# Fitting a helical minibinder to a YCII-related protein

A site made of helices, a strand and loops poses a mixed chemical problem: a binder must cover nonpolar side chains without stranding polar groups that would otherwise hydrogen-bond to water. Here the target was a YCII-related domain-containing protein from Chloroflexota, and the binder was a 67-residue minibinder. All structures and outcomes below come from prediction rather than measurement.

Target sequence: MSYEGKVQLTGLIVVTPDQVAEGDRLFAGHAEWMSKTHHRSGPKALLAYTVAKQPEIVDGEPTGNTVFTLTEIYETAAGPEDHLKQAGESWDDWISGKFQNWMASGVNSITAISSPIVRSLW

Starting binder: SYEFMRRELERFMRIFEASPKIRERFYDEVERFFERNGDGPDSDFTASDLSFFIQELIRLVREERRR

Modelled complex:
């Protein structure tokens, strides 16, 4: 399936070793919450969802930190907008601030919440 | 809406126990955003606008916590 013209949410979050278990817990809950709440058809549809993690490597060397990468693909920009609205309504770790505090206590983070997809092979 | 964004961002300030300095700086940034964009109380803004302010707040809190 080609995603050209769809919209991508990307989060990249670097955390210390003592934060990894909480990251695993947060993203397990995030995936479960999204599977139960997000649209699967229409302009807000979630088309793809992945979470990956790997060691942080700088100049060929592990730093000891871990990089979590979140990727979500939506039918249109209405998807990420609905995603944020729903998080404030029903995602407990977002409402309580546990996810935001986890990010703020980490090493670094970048989020590109609504990126038009300019190339897709399939 | 403006009111939804203001409410969410103020909630994050409480969650982070943000200092008065962070609160003042962040409030100034939000006001400048709406002045630059000519927004009224009911002006539309994108998920990217909200994400920008959330990421900026997280960055400021991270910076303060490193001290």
């Amino acid at each position: 399936m080609s995603y050209e013209g769809k919209v991508q949410l990307t989060g990249l979050i670097v955390v210390t070793p003592d934060q990894v278990a909480e990251g695993d817990r947060l993203f397990a809950g995030h995936a479960e919450w999204m599977s139960k709440t997000h649209h699967r058809s229409g302009p807000k549809a979630l088309l793809a969802y992945t979470v990956a993690k790997q060691p942080e490597i700088v100049d060929g060397e592990p730093t000891g930190n871990t990089v979590f990468t979140l990727t979500e693909i939506y039918e249109t920009a209405a998807g990420p907008e609905d995603h944020l609205k729903q998080a404030g309504e029903s995602w407990d770790d977002w409402i309580s601030g546990k996810f935001q505090n986890w990010m703020a206590s980490g090493v670094n983070s970048i989020t590109a919440i609504s990126s038009p997809i300019v190339r897709s092979l399939w | 809406s403006y009111e939804f964004m203001r409410r969410e961002l103020e909630r994050f300030m409480r969650i982070f126990e943000a200092s008065p300095k962070i609160r003042e700086r962040f409030y100034d940034e939000v006001e400048r955003f709406f002045e630059r964009n000519g927004d009224g109380p009911d002006s539309d803004f994108t998920a990217s606008d909200l994400s920008f302010f959330i990421q900026e707040l997280i960055r400021l809190v991270r910076e303060e916590r490193r001290r």

The binder met the target with helices 1 and 3. Each trial made one or more replacements in the parent, meaning the best binder design so far.

## 1. F16W

F16, on helix 1, rested against target Q100, N101 and A104. Replacing it with tryptophan was predicted to impair binding. The variant could not be placed reliably, so crowding by the larger ring remained only a possible cause.

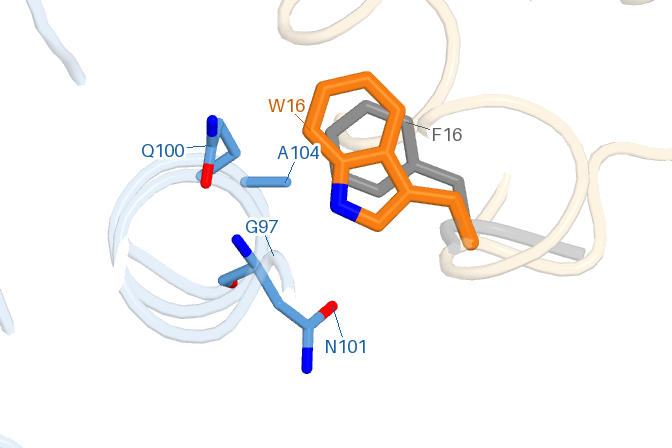
F16W beside target G97, Q100, N101 and A104, with the old side chain gray, the new one orange and target residues blue. These views use one predicted model apiece and draw its polar contacts as dashes; the discussion ignores those that don't recur across predictions.

## 2. L50P and R65A

On helix 3, L50 touched target L84, and R65 hydrogen-bonded to target N101 and S105. The pair of replacements underperformed the parent in silico, leaving the binding geometry uncertain. Proline disrupts helices and alanine cannot form arginine's side-chain bonds, so either could have been responsible.

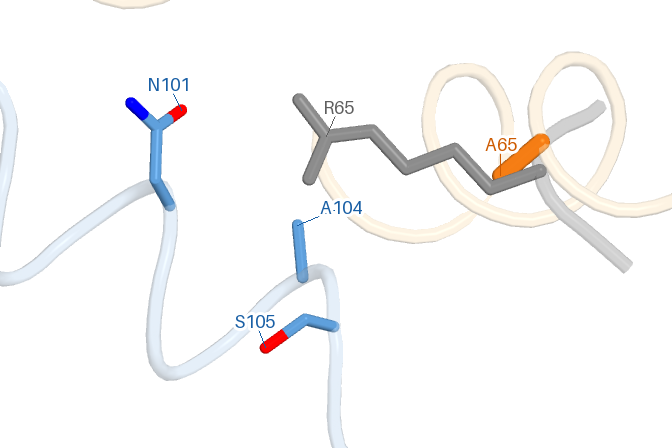
R65A near target N101, A104 and S105.

## 3. I54V and R66I

Also on helix 3, I54 packed against target W94, while R66 hydrogen-bonded to the backbone of target V107. Together, I54V and R66I were predicted to destabilize the complex. No dependable arrangement emerged; reduced packing and loss of a hydrogen-bond donor were both plausible costs.

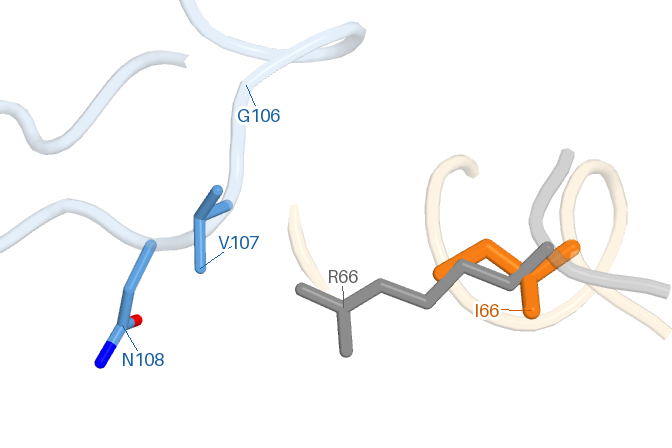
R66I beside target G106, V107 and N108.

## 4. L50A and R66Y

L50A shortened the side chain that met target L84, and R66Y replaced the arginine bonded to target V107. This combination was predicted to be damaging. Without a trustworthy model of the complex, the contacts offered no explanation.

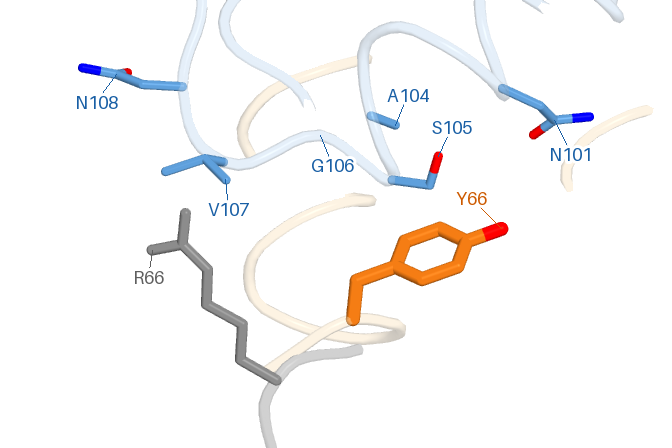
R66Y with target N101 and A104 through N108.

## 5. R11K and R62E

R11, on helix 1, packed against target I95 and hydrogen-bonded to its backbone. R62, on helix 3, bonded to target S109 and the backbone of M103 and G106, while touching A104, V107 and N108. The replacements were predicted to impair binding, and the binder's position became uncertain. Lysine keeps a positive charge, whereas glutamate cannot donate to backbone carbonyls, making R62E the likelier, though unproven, cause.

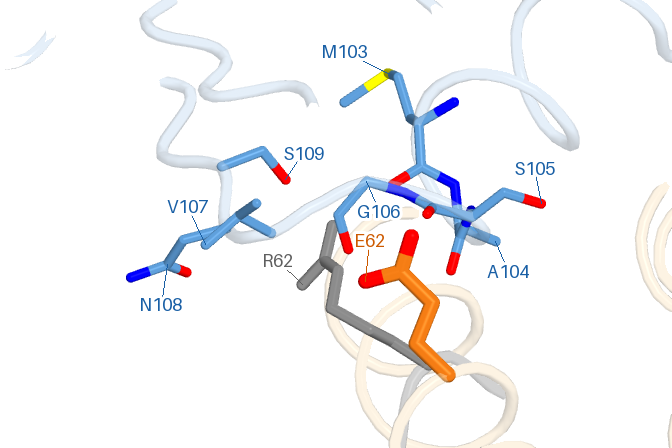
R62E laid onto the parent's pose beside target M103 through S109.

## 6. F16W, L50I and R66M

These replacements altered F16 against target Q100, N101 and A104, L50 against target L84, and R66 at the backbone of target V107. In silico, the variant underperformed and gave no reliable complex. F16W had been unfavorable alone, so little could be inferred about its companions.

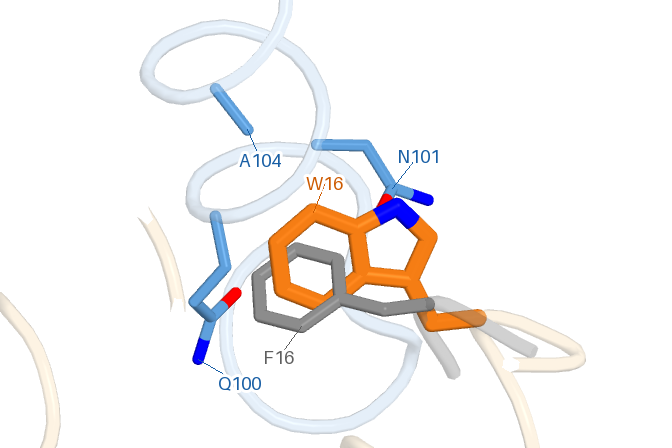
F16W next to target Q100, N101 and A104.

## 7. S48G and R62E

S48, on helix 3, only grazed target I113 and S114, whereas R62 bonded to target M103, G106 and S109. S48G with R62E was predicted to destabilize the complex, and no clear binding mode resulted. This added suspicion to R62E, although glycine might also have loosened the helix. The starting design remained the parent.

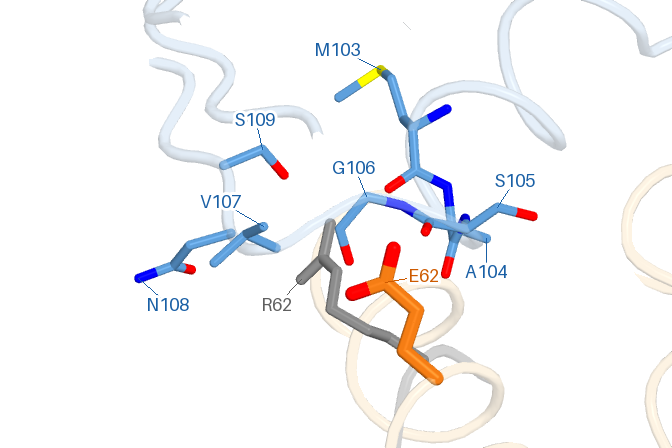
R62E superimposed on the parent's pose near target M103 through S109.

## 8. Q55L

Q55, on helix 3, lay against T111 in the target's strand. Leucine here was predicted to improve binding, and Q55L was carried forward.

L55 kept target T111 and also reached I113, suggesting a benefit from covering more of this patch. Nearby, binder A47 moved from target E81 to L84 and K85, and the backbone of binder S48 bonded to target E81. Binder L50 and S51 lost their respective contacts with target L84 and I113.

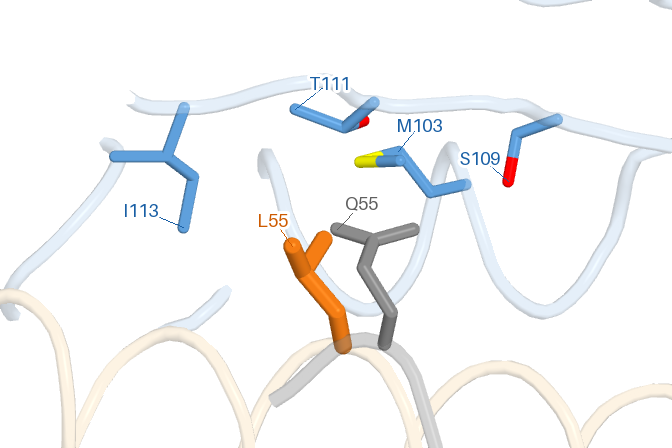
Q55L among target M103, S109, T111 and I113.

## 9. I15V and F52E

I15, on helix 1, covered target G97, and F52, on helix 3, scarcely reached target I113. The replacements were predicted to be tolerated, without a gain, so the parent stayed. V15 still met target G97, and E52 packed against target I113. Apparently neither isoleucine's extra carbon nor the aromatic ring was essential.

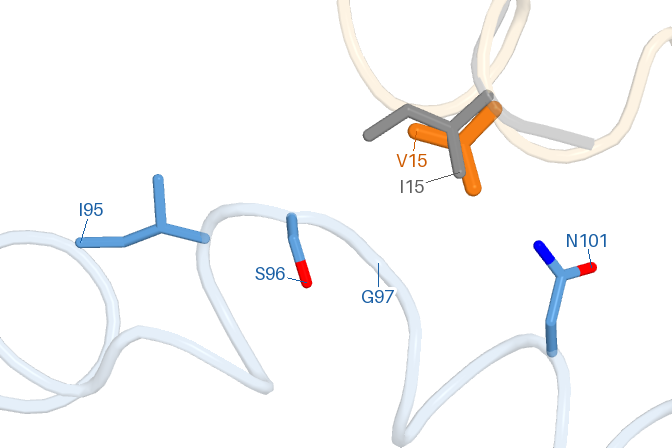
I15V near target I95, S96, G97 and N101.

## 10. S51M, L55N and I58L

Along the parent's helix 3, S51 touched target L84, L55 touched target T111 and I113, and I58 touched target Q100, M103 and A104. The combination outperformed the parent in silico, and all three replacements were kept.

M51 now covered target T111 and I113, while N55 packed against target I110 and hydrogen-bonded to the T111 backbone. L58 retained target M103 and A104. Elsewhere, binder F4 gained target L84, and R11 lost its bond to target I95. Methionine may have taken over the nonpolar role of position 55, leaving asparagine to satisfy the strand backbone, but no replacement was tested alone.

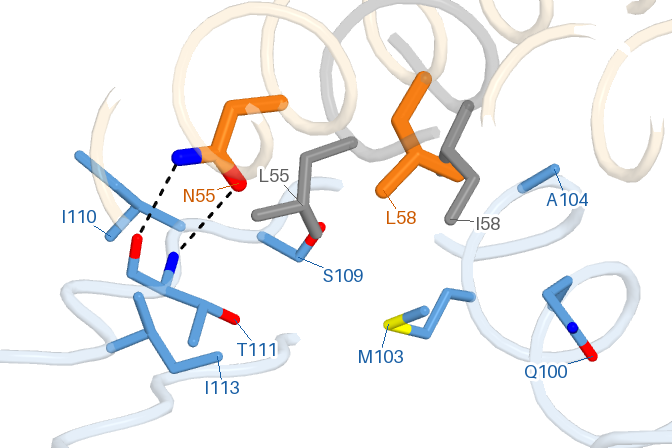
I58L and L55N with target Q100, M103, A104, S109, I110, T111 and I113.

## 11. F4L, F12V and R62K

On helix 1, F4 contacted target L84 and K85, and F12 contacted target W94 and Q100. R62 bonded to target S109 and the M103 backbone. The replacements were predicted to be severely damaging.

L4 kept only target K85, V12 just brushed target Q100, and K62 engaged only target A104, through packing and a backbone hydrogen bond. Binder N55 lost its strand contacts, although S1, R7 and R11 gained bonds elsewhere. Lysine probably could not reproduce arginine's branched network, but the smaller helix 1 residues may have contributed.

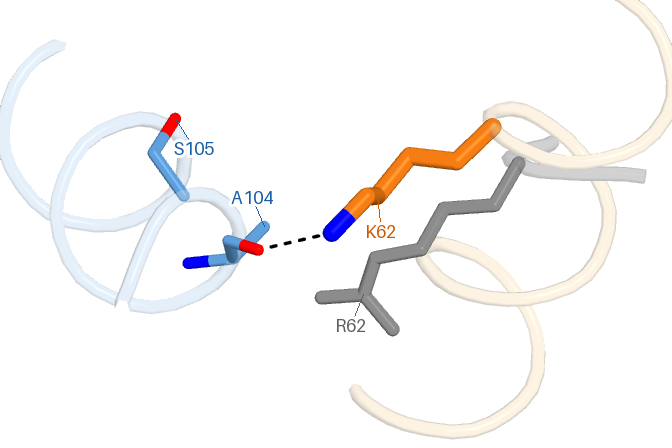
R62K near target A104 and S105, with the old binder laid onto the new pose.

## 12. M51G and V61Q

M51 lay across target T111 and I113, while V61, farther along helix 3, made marginal contact with target A104. This pair was predicted to impair binding greatly. G51 hardly reached either former partner, Q61 remained marginal, and binder A47 lost target I113. Lost methionine packing, perhaps with added helix flexibility, seemed the likelier cause.

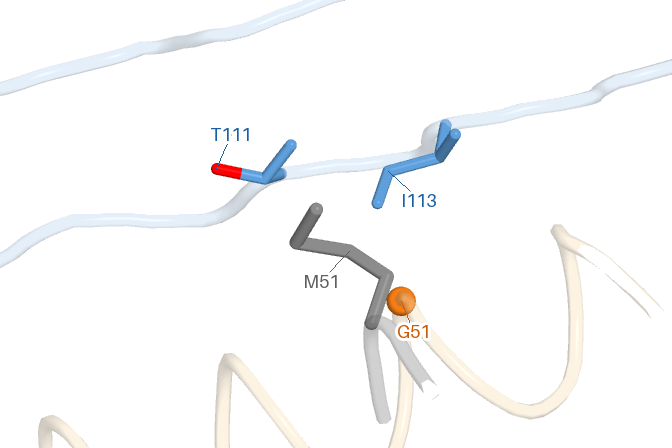
M51G opposite target T111 and I113.

## 13. F12N and F16L

F12 packed against target W94 and Q100, and F16, a helical turn away, against target Q100, N101 and A104. Replacing both rings was predicted to be highly advantageous, and the variant became the parent.

N12 hydrogen-bonded to target Q100, and L16 kept target Q100 and N101. Binder R11 gained a bond to the backbone of target W94, the binder's I15 backbone bonded to target N101, and I54 packed against target W94. Some packing by binder F4, A47 and R62 was lost. Smaller side chains may have let helix 1 settle against the target's polar groups, though the credit belonged to the pair.

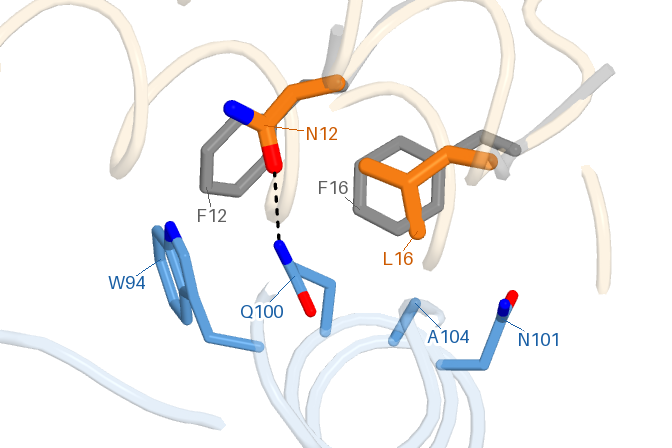
F12N and F16L beside target W94, Q100, N101 and A104.

## 14. I15V and I54F

I15 touched target G97 and bonded through its backbone to target N101, while I54 met target W94. Predicted binding was essentially unchanged, and the parent was retained.

V15 kept its contacts and added target Q100; F54 spread over target W94, Q100 and M103. Binder E8 bonded to target W94 and R11 switched to target G88, while A47 and L50 lost packing. These gains and losses may have cancelled.

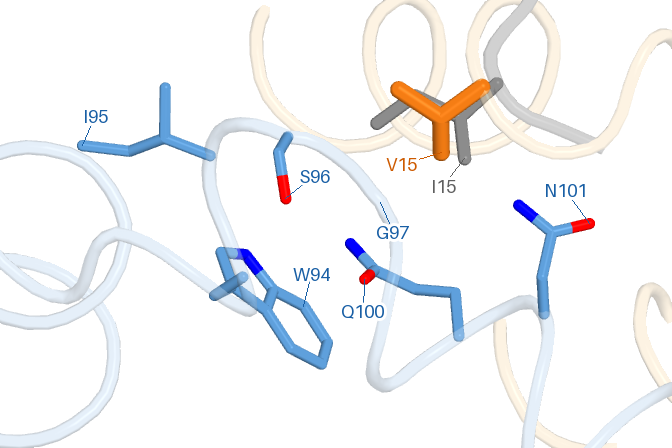
I15V with target W94 through G97, Q100 and N101.

## 15. F4W

F4, near the start of helix 1, rested on target K85. Tryptophan was predicted to be tolerated but brought no advantage and was not kept. W4 reached target L84 as well as K85, suggesting that extra coverage here mattered little.

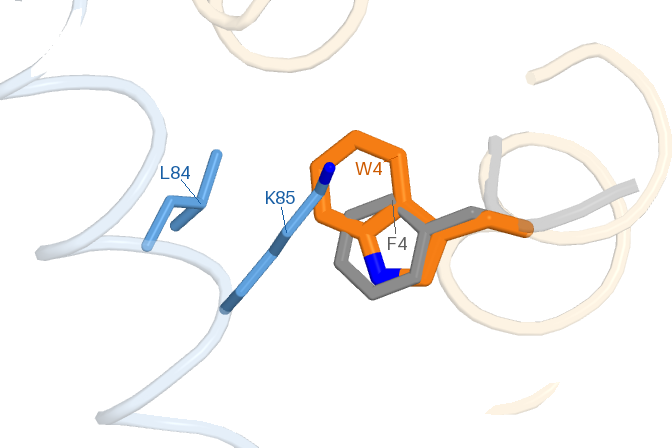
F4W against target L84 and K85.

## 16. L58A

L58, on helix 3, packed against target M103 and A104. Trimming it to alanine was predicted to destabilize the complex severely, and the binder could no longer be positioned with confidence. Because this replacement stood alone, it suggested that nonpolar bulk here supports the interface.

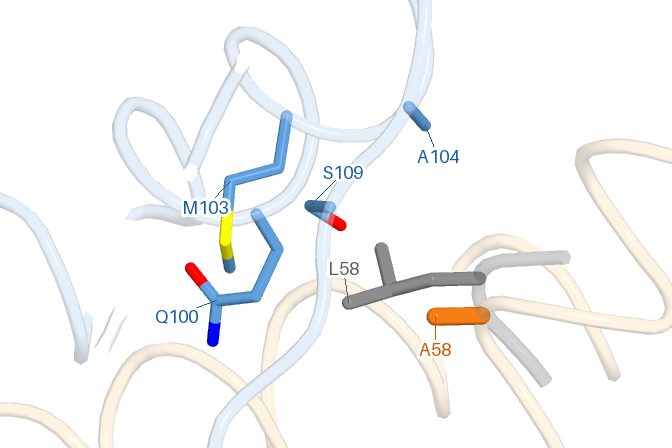
L58A laid onto the parent's pose near target Q100, M103, A104 and S109.

## What this target wants from a binder

The best design came from trial 13. It carried F12N, F16L, S51M, Q55N and I58L, far outperformed the start in silico, and had a confidently predicted interface.

Final binder: SYEFMRRELERNMRILEASPKIRERFYDEVERFFERNGDGPDSDFTASDLMFFINELLRLVREERRR

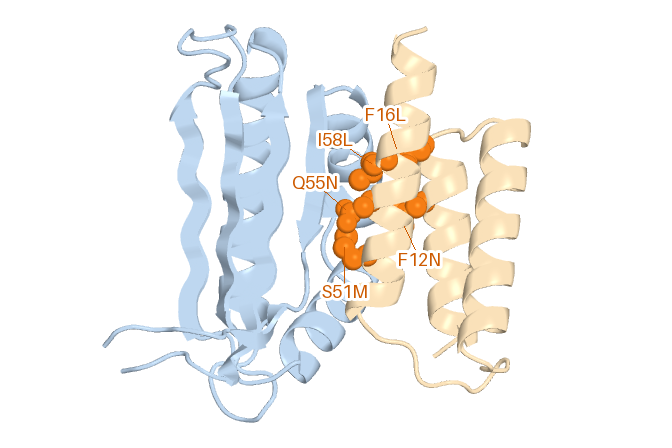
The final complex, with the target pale blue, the binder pale orange and side chains that differ from the start as orange spheres.

On binder helix 3, the predictions favored nonpolar bulk at L58 against target M103 and A104, and at M51 against target T111 and I113, with I54 covering target W94. They also favored hydrogen-bonding side chains alongside: N55 for the backbone of target T111, and R62 for target S109 and the M103 backbone. Binder R65 and R66 extended this network, though neither was tested alone.

On helix 1, the predictions favored a small amide at position 12 paired with leucine at 16, facing target Q100 and N101, while R11 bonded to target backbone. Valine at binder position 15 and larger aromatics at 4 and 54 were tolerated without benefit.

The predictions argued most directly against tryptophan at 16 and alanine at 58. Combined replacements also cautioned against glycine at 51, lysine or glutamate at 62, and giving up the arginines at 65 and 66.